Designing a minibinder against a Flavobacteriaceae PH domain-containing protein

The target is a PH domain-containing protein from Flavobacteriaceae, possibly represented here by a single domain.

Target sequence: MANYEKSLILVKEHLDNGENIKSSVYGSYEGKLMGNDTVYNGVFIATEKRVVFFAKKLFGYELESFHYKNISSIEKSKGMLGHTITIHSSGNKAKMKWIQKGDIVKFTQLVNSNIQNTNQNNNVTEELTTDIPSQIKKLSELKDLGILTDEEFLRKKTELLSKM

Starting binder, a helical design of 70 residues: SEEALEADMVDALMAAYRDPENFGSYMEVLVRSYNSMSPEQQEMFLRLLKKAYKKYLKKAAEEEAAKGNN

Predicted complex (target, then binder):
């Protein structure tokens, strides 16, 4: 079994109930997990709520979580030995380089989408839904925060109600 | 650039030295990159790899000696 696939199986044991792996990449991580400049081969996985670095070691494992609400940005670049992903979280950098396995485009797009969705919902506790009443409630909260004017809110609310 | 690639090669060799359990994974990075290149790029790659290997030997020896000194 390849190290990439083995890591995906093993990391599932460390996820919460109902938490799913949505995308993943495999490479060499340069995190400062113990204050050392060390490199670990492992996976970045993207779930509904976080990016997780996971590497199985001879004795134990390395695991680090980056919840989307704490991620400022994710960057991707390509070098001659593969892709590099850099995650900026809580004033720190987490970097994986030499990525040659996994769908890097899907991974970065998914993480960016989740960061943006989380930032839009920072001031509310309600989960986003697909039904129209919940969308109207979200618009009302944006109006109360001053992000939408009363006129914009009424226009969008009317539009959503017409789709019910 | 050739300088950036050579530095990455040194880093990959040092990673294999520091993390021998994953030696094959670090070497796979180098091999897959080489195999994806044109013949002209492959010649350049091997030339740079020879230079990187010499730098790696010096760095690994220095790191091994530092372990002995605590």
């Amino acid at each position: 079994m390849a190290n990439y696939e083995k890591s995906l199986i093993l990391v599932k044991e460390h996820l919460d109930n109902g938490e799913n792996i949505k995308s993943s990449v495999y490479g060499s991580y340069e995190g400062k997990l113990m204050g050392n400049d060390t490199v670990y081969n492992g996976v970045f996985i993207a779930t509904e709520k976080r990016v997780v670095f996971f590497a199985k070691k001879l004795f134990g494992y390395e695991l680090e979580s980056f919840h989307y609400k704490n991620i400022s940005s994710i960057e991707k670049s390509k070098g001659m030995l593969g892709h590099t992903i850099t995650i900026h979280s809580s004033g720190n950098k987490a970097k994986m380089k030499w990525i040659q396995k996994g769908d890097i485009v899907k991974f970065t797009q998914l993480v960016n989408s989740n960061i943006q969705n989380t930032n839009q919902n920072n001031n509310v506790t309600e989960e986003l839904t697909t039904d129209i009443p919940s969308q109207i409630k979200k618009l009302s909260e944006l109006k109360d925060l001053g992000i939408l004017t009363d006129e914009e809110f009424l226009r969008k609310k009317t539009e959503l109600l017409s789709k019910m | 650039s050739e300088e950036a690639l050579e530095a990455d090669m040194v880093d990959a060799l040092m990673a294999a030295y520091r993390d021998p359990e994953n030696f094959g994974s670090y070497m796979e990075v180098l091999v897959r990159s080489y195999n994806s290149m044109s013949p002209e790029q492959q010649e350049m790659f091997l030339r740079l790899l020879k230079k990187a290997y010499k730098k790696y030997l010096k760095k690994a020896a220095e790191e091994e000696a530092a372990k002995g000194n605590n």

The target's site comprises helical Asn3, strand residues Tyr26, Ser28, Asn41, Lys97 and Trp98, and loop residues including Val39, Met80, Leu81, Gln100 and Lys101. All structures and binding effects are predictions from modelled interfaces, not measurements. Each candidate is compared with the parent, the best binder so far.

The first candidate combines p.Leu5Thr, p.Asp8Gln, p.Ser25Val and p.Ser33Phe, and is predicted to be very harmful. No reliable binding mode emerges. The parent's Ser25 hydrogen-bonds to target Asn3, and its Ser33 to target Gln100 and the Met80 backbone; neither replacement side chain can do this.

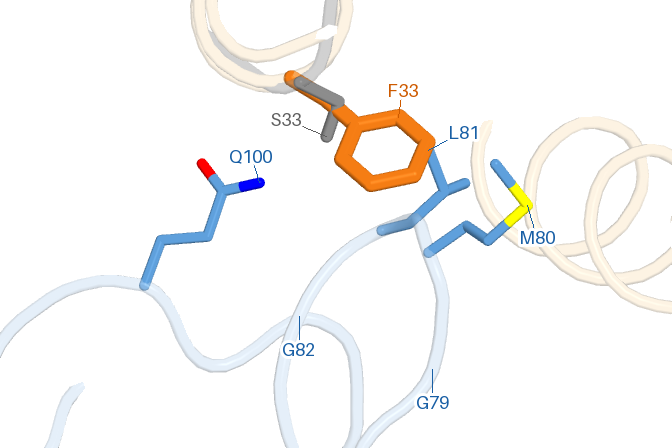
p.Ser33Phe overlaid on the parent's pose near target Met80, Leu81 and Gln100, with the old side chain gray, the new orange and target residues blue. The close-ups each come from a single predicted structure, whose polar contacts are dashed; a bond that most other predictions lack is treated as absent in the text.

With p.Asp19Phe, p.Asn22Leu, p.Tyr26Asn and p.Val29His, predicted affinity decreases sharply, and placement becomes uncertain. The parent's Tyr26 lies against target Asn41 and Trp98, and its Val29 against target Leu81, Trp98 and Gln100. More polar replacements may weaken that packing.

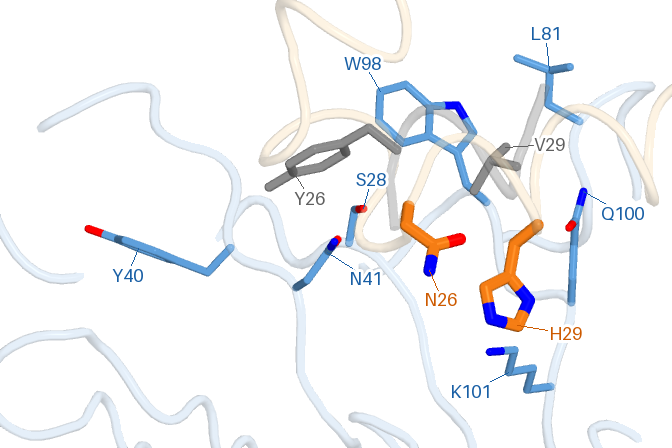
p.Tyr26Asn and p.Val29His overlaid on the parent's pose near target Asn41, Leu81, Trp98 and Gln100.

The pair p.Asn22Leu and p.Val29Ser underperforms in silico. The binder shifts, with Leu22 moving from target Asn41 to target Tyr26 and Gln100. Ser29 retains only target Leu81, suggesting that serine fills valine's space poorly.

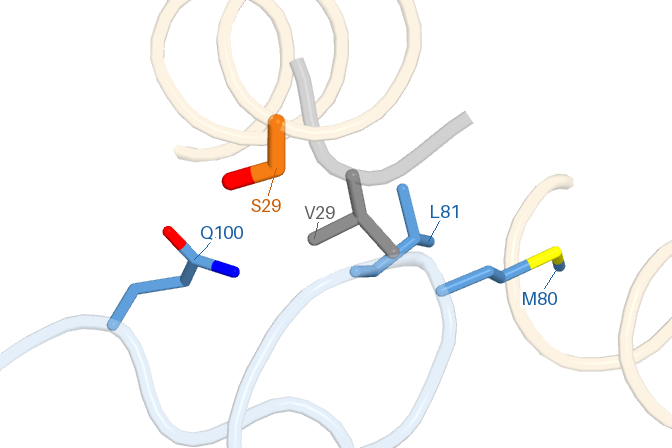
p.Val29Ser near target Met80, Leu81 and Gln100, with the parent overlaid on the new pose.

The calculation strongly disfavors p.Ser25Ile with p.Val29Tyr. There is no dependable pose, but isoleucine cannot make serine's hydrogen bond to target Asn3, and tyrosine may be too large for valine's place.

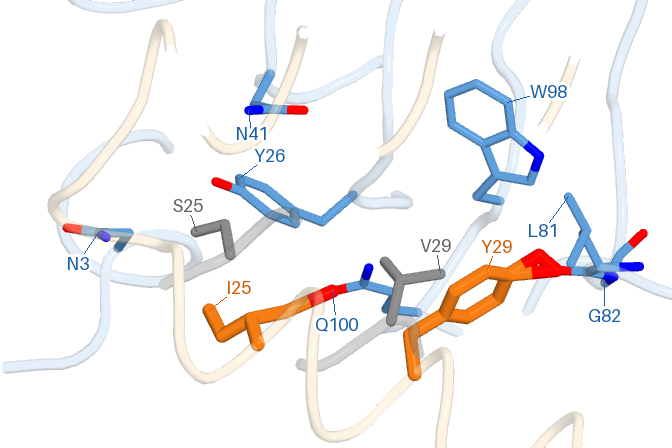
p.Val29Tyr and p.Ser25Ile near target Asn3, Leu81, Trp98 and Gln100.

Combining p.Asp8Glu, p.Met9Ile, p.Tyr26Asn and p.Glu28Tyr is predicted to be harmful. The docking is uncertain, though the binder gives up both its Tyr26 ring and the charge that paired Glu28 with target Lys101.

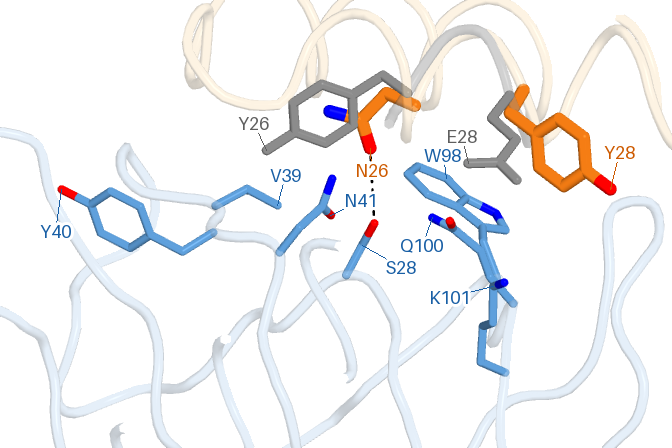
p.Tyr26Asn and p.Glu28Tyr near target Asn41, Trp98 and Lys101.

For p.Val29Ala with p.Phe45His, predicted affinity decreases steeply. Both original side chains rest on target Leu81. Reducing their hydrophobic surface could explain why no convincing complex forms.

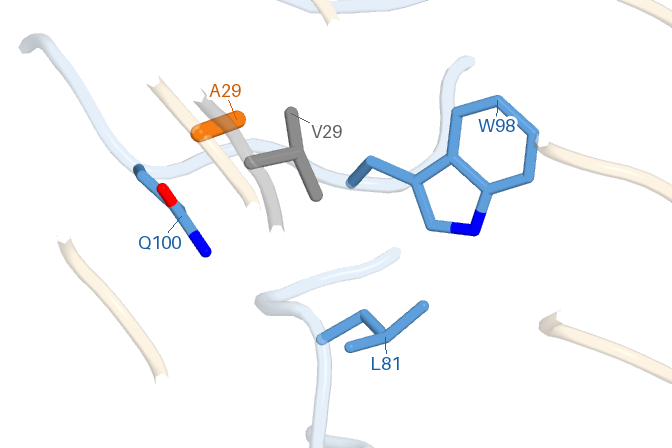
p.Val29Ala overlaid on the parent's pose near target Leu81, Trp98 and Gln100.

The set p.Asp8His, p.Arg18Gln, p.Val29Leu and p.Leu30Ile underperforms badly in silico, again without a trustworthy pose. The parent's Asp8, Val29 and Leu30 all meet target Leu81, so shape may matter there even when hydrophobic character is kept.

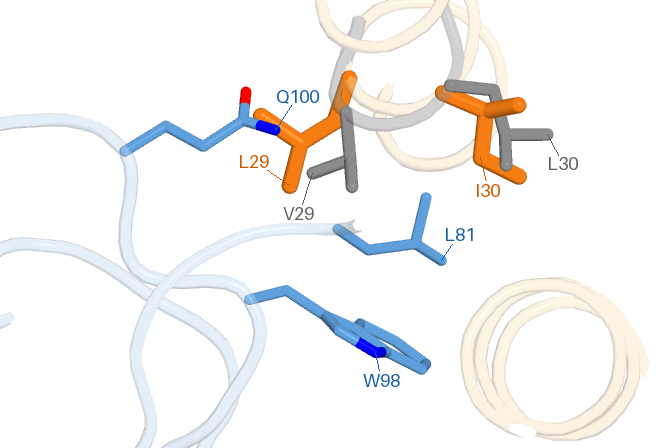
p.Val29Leu and p.Leu30Ile overlaid on the parent's pose near target Leu81, Trp98 and Gln100.

With p.Ser25Asp and p.Ser33Ala, predicted affinity increases greatly. Where Ser25 bonded only to target Asn3, Asp25 hydrogen-bonds to target Asn3 and Tyr26, packs against that tyrosine and makes a backbone hydrogen bond with target Gln100. A carboxylate plausibly suits these neighboring donors. Ala33 gives up serine's hydrogen bonds but stays against target Leu81, and its helix preference may help. Elsewhere, binder Asp8 gains a salt bridge to target Lys97, while binder Glu28 loses its bridge to target Lys101. The two substitutions cannot be credited separately, and both pass into the new parent.

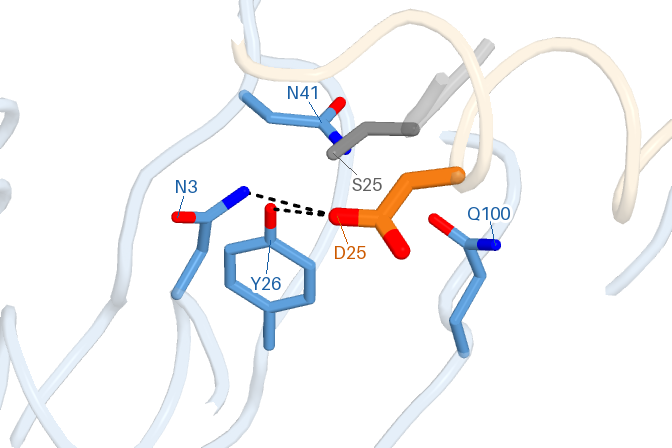
p.Ser25Asp near target Asn3, Tyr26, Asn41 and Gln100.

Adding p.Ala12Phe and p.Lys67Glu is strongly disfavored by the calculation. Phe12 keeps alanine's contact with target Trp98 and also reaches target Leu81, but binder Leu5 and Asp8 leave that leucine, and binder Asp11 loses its salt bridge to target Lys97. Position 67 makes no persistent contact either way. The contacts do not settle which substitution is responsible.

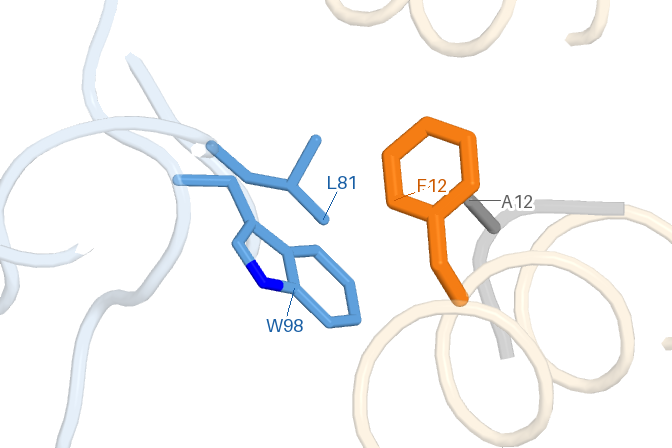
p.Ala12Phe near target Leu81 and Trp98.

Together, p.Arg32Gln and p.Met37Lys are predicted to be very harmful. The parent's Arg32 hydrogen-bonds to the backbone of target Leu81 and Ile99, whereas the shorter Gln32 only grazes target Gln100. Lys37 goes beyond methionine's light touch to bond with the target Met80 backbone, apparently without compensating.

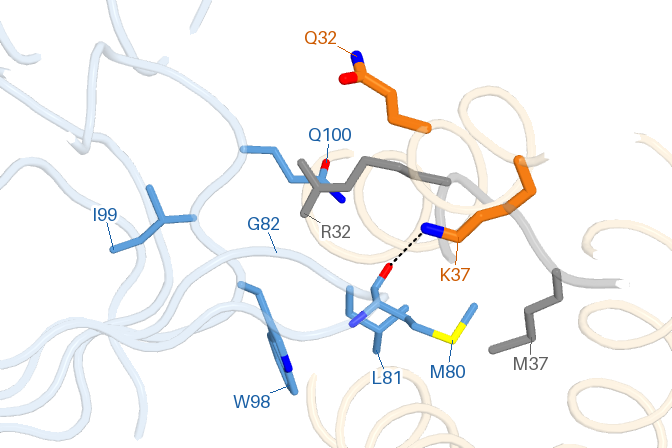
p.Arg32Gln and p.Met37Lys near target Met80, Leu81, Ile99 and Gln100.

A candidate carrying p.Leu5Ala and p.Ala15Phe underperforms by a wide margin in silico. Ala5 keeps target Met80 but loses Leu81. Phe15 packs against target Val39, which alanine scarcely reached, and Trp98. Binder Asp25 no longer packs against target Tyr26, so the added bulk may disturb the polar patch.

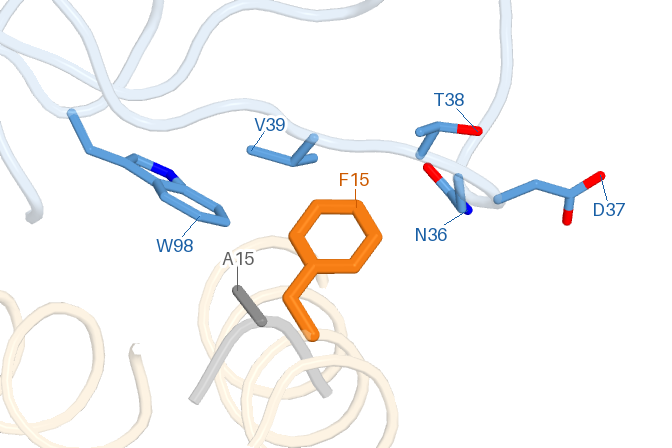
p.Ala15Phe near target Val39 and Trp98.

Predicted affinity decreases substantially with p.Asn22Ile and p.Val29Ile. The parent's Asn22 hydrogen-bonds to target Asn3 and Tyr26, which isoleucine's side chain cannot do. Ile29 retains target Trp98 and Gln100 but loses Leu81, so extra size does not bring better coverage.

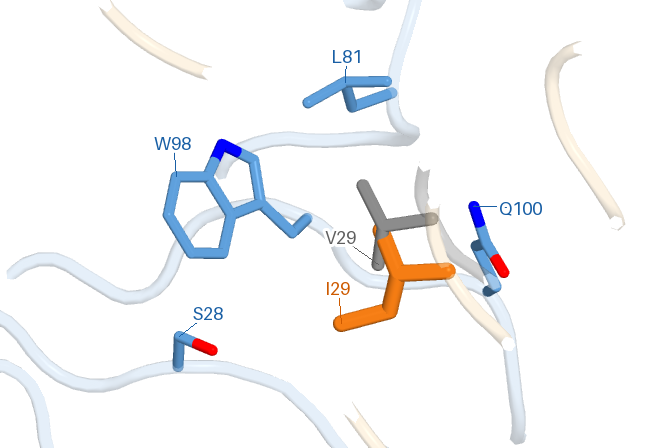
p.Val29Ile near target Leu81, Trp98 and Gln100.

The combination of p.Asp19Glu and p.Glu28His is predicted to be harmless, with no clear benefit. The longer Glu19 turns glancing contacts into packing against target Tyr40 and a hydrogen bond to the target Asn41 backbone. His28, like the glutamate, only brushes target Gln100. Binder Asp25 loses its backbone bond to Gln100, perhaps offsetting the gain, and the parent stays.

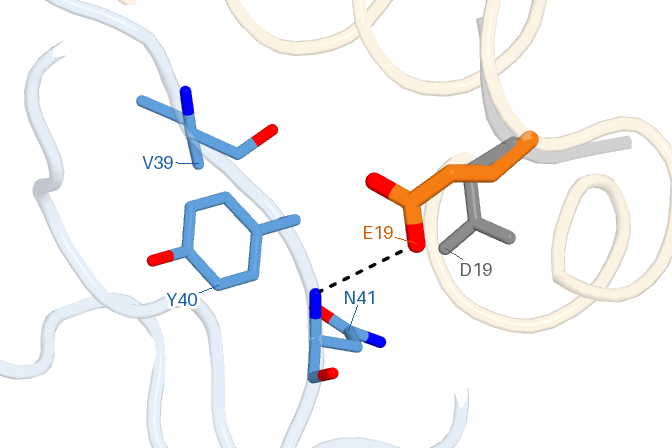
p.Asp19Glu near target Val39, Tyr40 and Asn41.

The calculation heavily disfavors p.Asn22His with p.Arg32Phe. His22 rests against target Asn3 and Asn41 without asparagine's hydrogen bonds, and Phe32 lies on target Gln100 without arginine's bonds to the target backbone. Packing seems a poor exchange for these polar interactions.

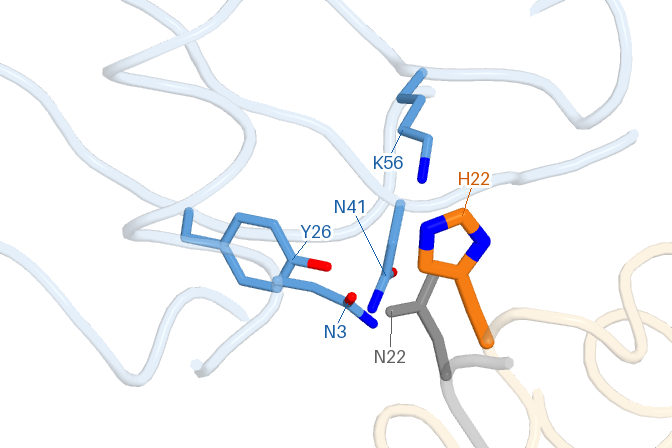
p.Asn22His near target Asn3, Tyr26 and Asn41.

Introducing p.Asp8Glu, p.Asp25Ile, p.Tyr26Arg and p.Arg32Lys is predicted to be severely harmful. The binder finds no reliable position. Isoleucine removes the carboxylate that bonded to target Asn3 and Tyr26, while the other substitutions alter the partners of target Lys97, Asn41 and Ile99.

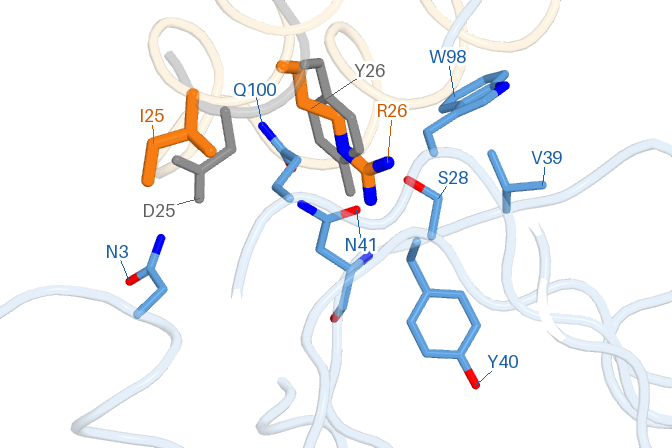
p.Tyr26Arg and p.Asp25Ile overlaid on the parent's pose near target Asn3, Asn41, Trp98 and Gln100.

With p.Ala15Leu and p.Tyr26Phe, the binder greatly underperforms in silico, and its pose is unresolved. Phenylalanine lacks the hydroxyl that presumably bonds binder Tyr26 to the target Asn41 backbone, and leucine may crowd the space beside target Val39.

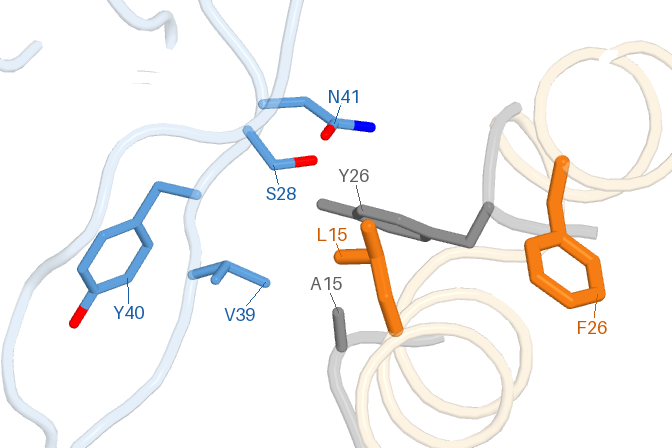
p.Tyr26Phe and p.Ala15Leu near target Val39, Tyr40 and Asn41.

Pairing p.Leu5Ile with p.Ala15Phe is strongly disfavored by the calculation. Ile5 keeps target Met80 but loses Leu81, while Phe15 spreads across target Glu30, Val39 and Trp98. Binder Asp25 again loses its packing against target Tyr26. The repetition casts suspicion on Phe15, although position 5 changes both times.

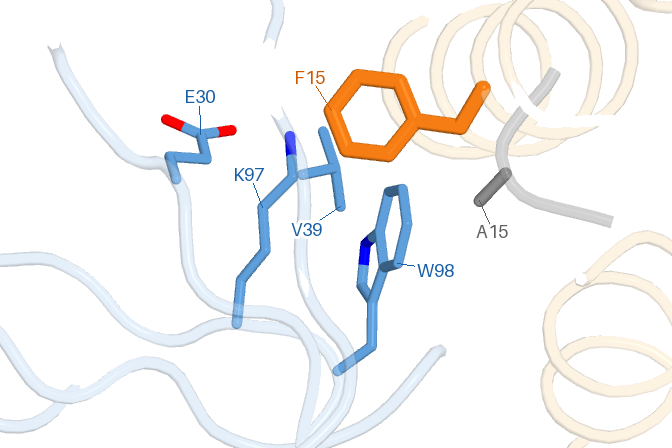
p.Ala15Phe near target Glu30, Val39 and Trp98.

The combination of p.Leu5Phe, p.Ala12Phe, p.Arg18Lys and p.Leu30Phe is predicted to be helpful. Phe5 lies against target Met80 and relinquishes Leu81. Phe30 also leaves that leucine, with no lasting target contact. Phe12 extends from target Trp98 onto Leu81, perhaps taking over their role, while Lys18, like arginine, only skims target Asp37. Binder Asp8 trades its salt bridge to target Lys97 for a hydrogen bond to target Trp98, and binder Asp25 gains one to target Asn41. Since Phe12 also appeared in a much poorer candidate, its value may depend on its neighbors. All four substitutions are carried forward.

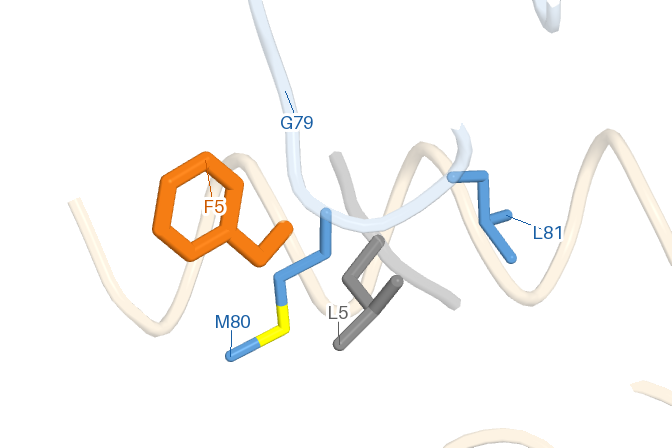
p.Leu5Phe near target Gly79, Met80 and Leu81.

This candidate is the best overall, with a confidently modelled interface, and it far outperforms the starting binder in silico. It carries p.Leu5Phe, p.Ala12Phe, p.Arg18Lys, p.Ser25Asp, p.Leu30Phe and p.Ser33Ala.

Final sequence: SEEAFEADMVDFLMAAYKDPENFGDYMEVFVRAYNSMSPEQQEMFLRLLKKAYKKYLKKAAEEEAAKGNN

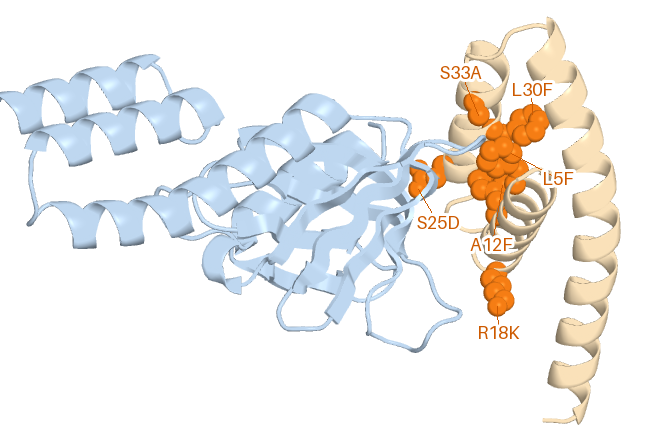
The final complex, with the target pale blue, the binder pale orange and side chains that differ from the start as orange spheres.

The predictions favor hydrophobic coverage of target Met80, Leu81 and Trp98. Binder Phe5, Met37, Met44, Phe45 and Leu48 surround the methionine; Phe12, Val29, Ala33 and Phe45 cover the leucine; and Asp8, Asp11, Phe12 and Ala15 meet the tryptophan. Beside this, they favor polar partners for target Asn3, Tyr26 and Asn41, supplied by binder Asp25 and Tyr26. Binder Arg32 lies along target Gln100 and Lys101, and binder Glu28 pairs with that lysine, though this position appears more tolerant.

Because substitutions always came in groups, the cautions are inferences. The predictions favor keeping binder Asp8, Asn22, Tyr26, Val29 and Arg32, since every candidate replacing any of them fares worse, and they argue against hydrophobic side chains at binder position 25 or bulky ones at position 15.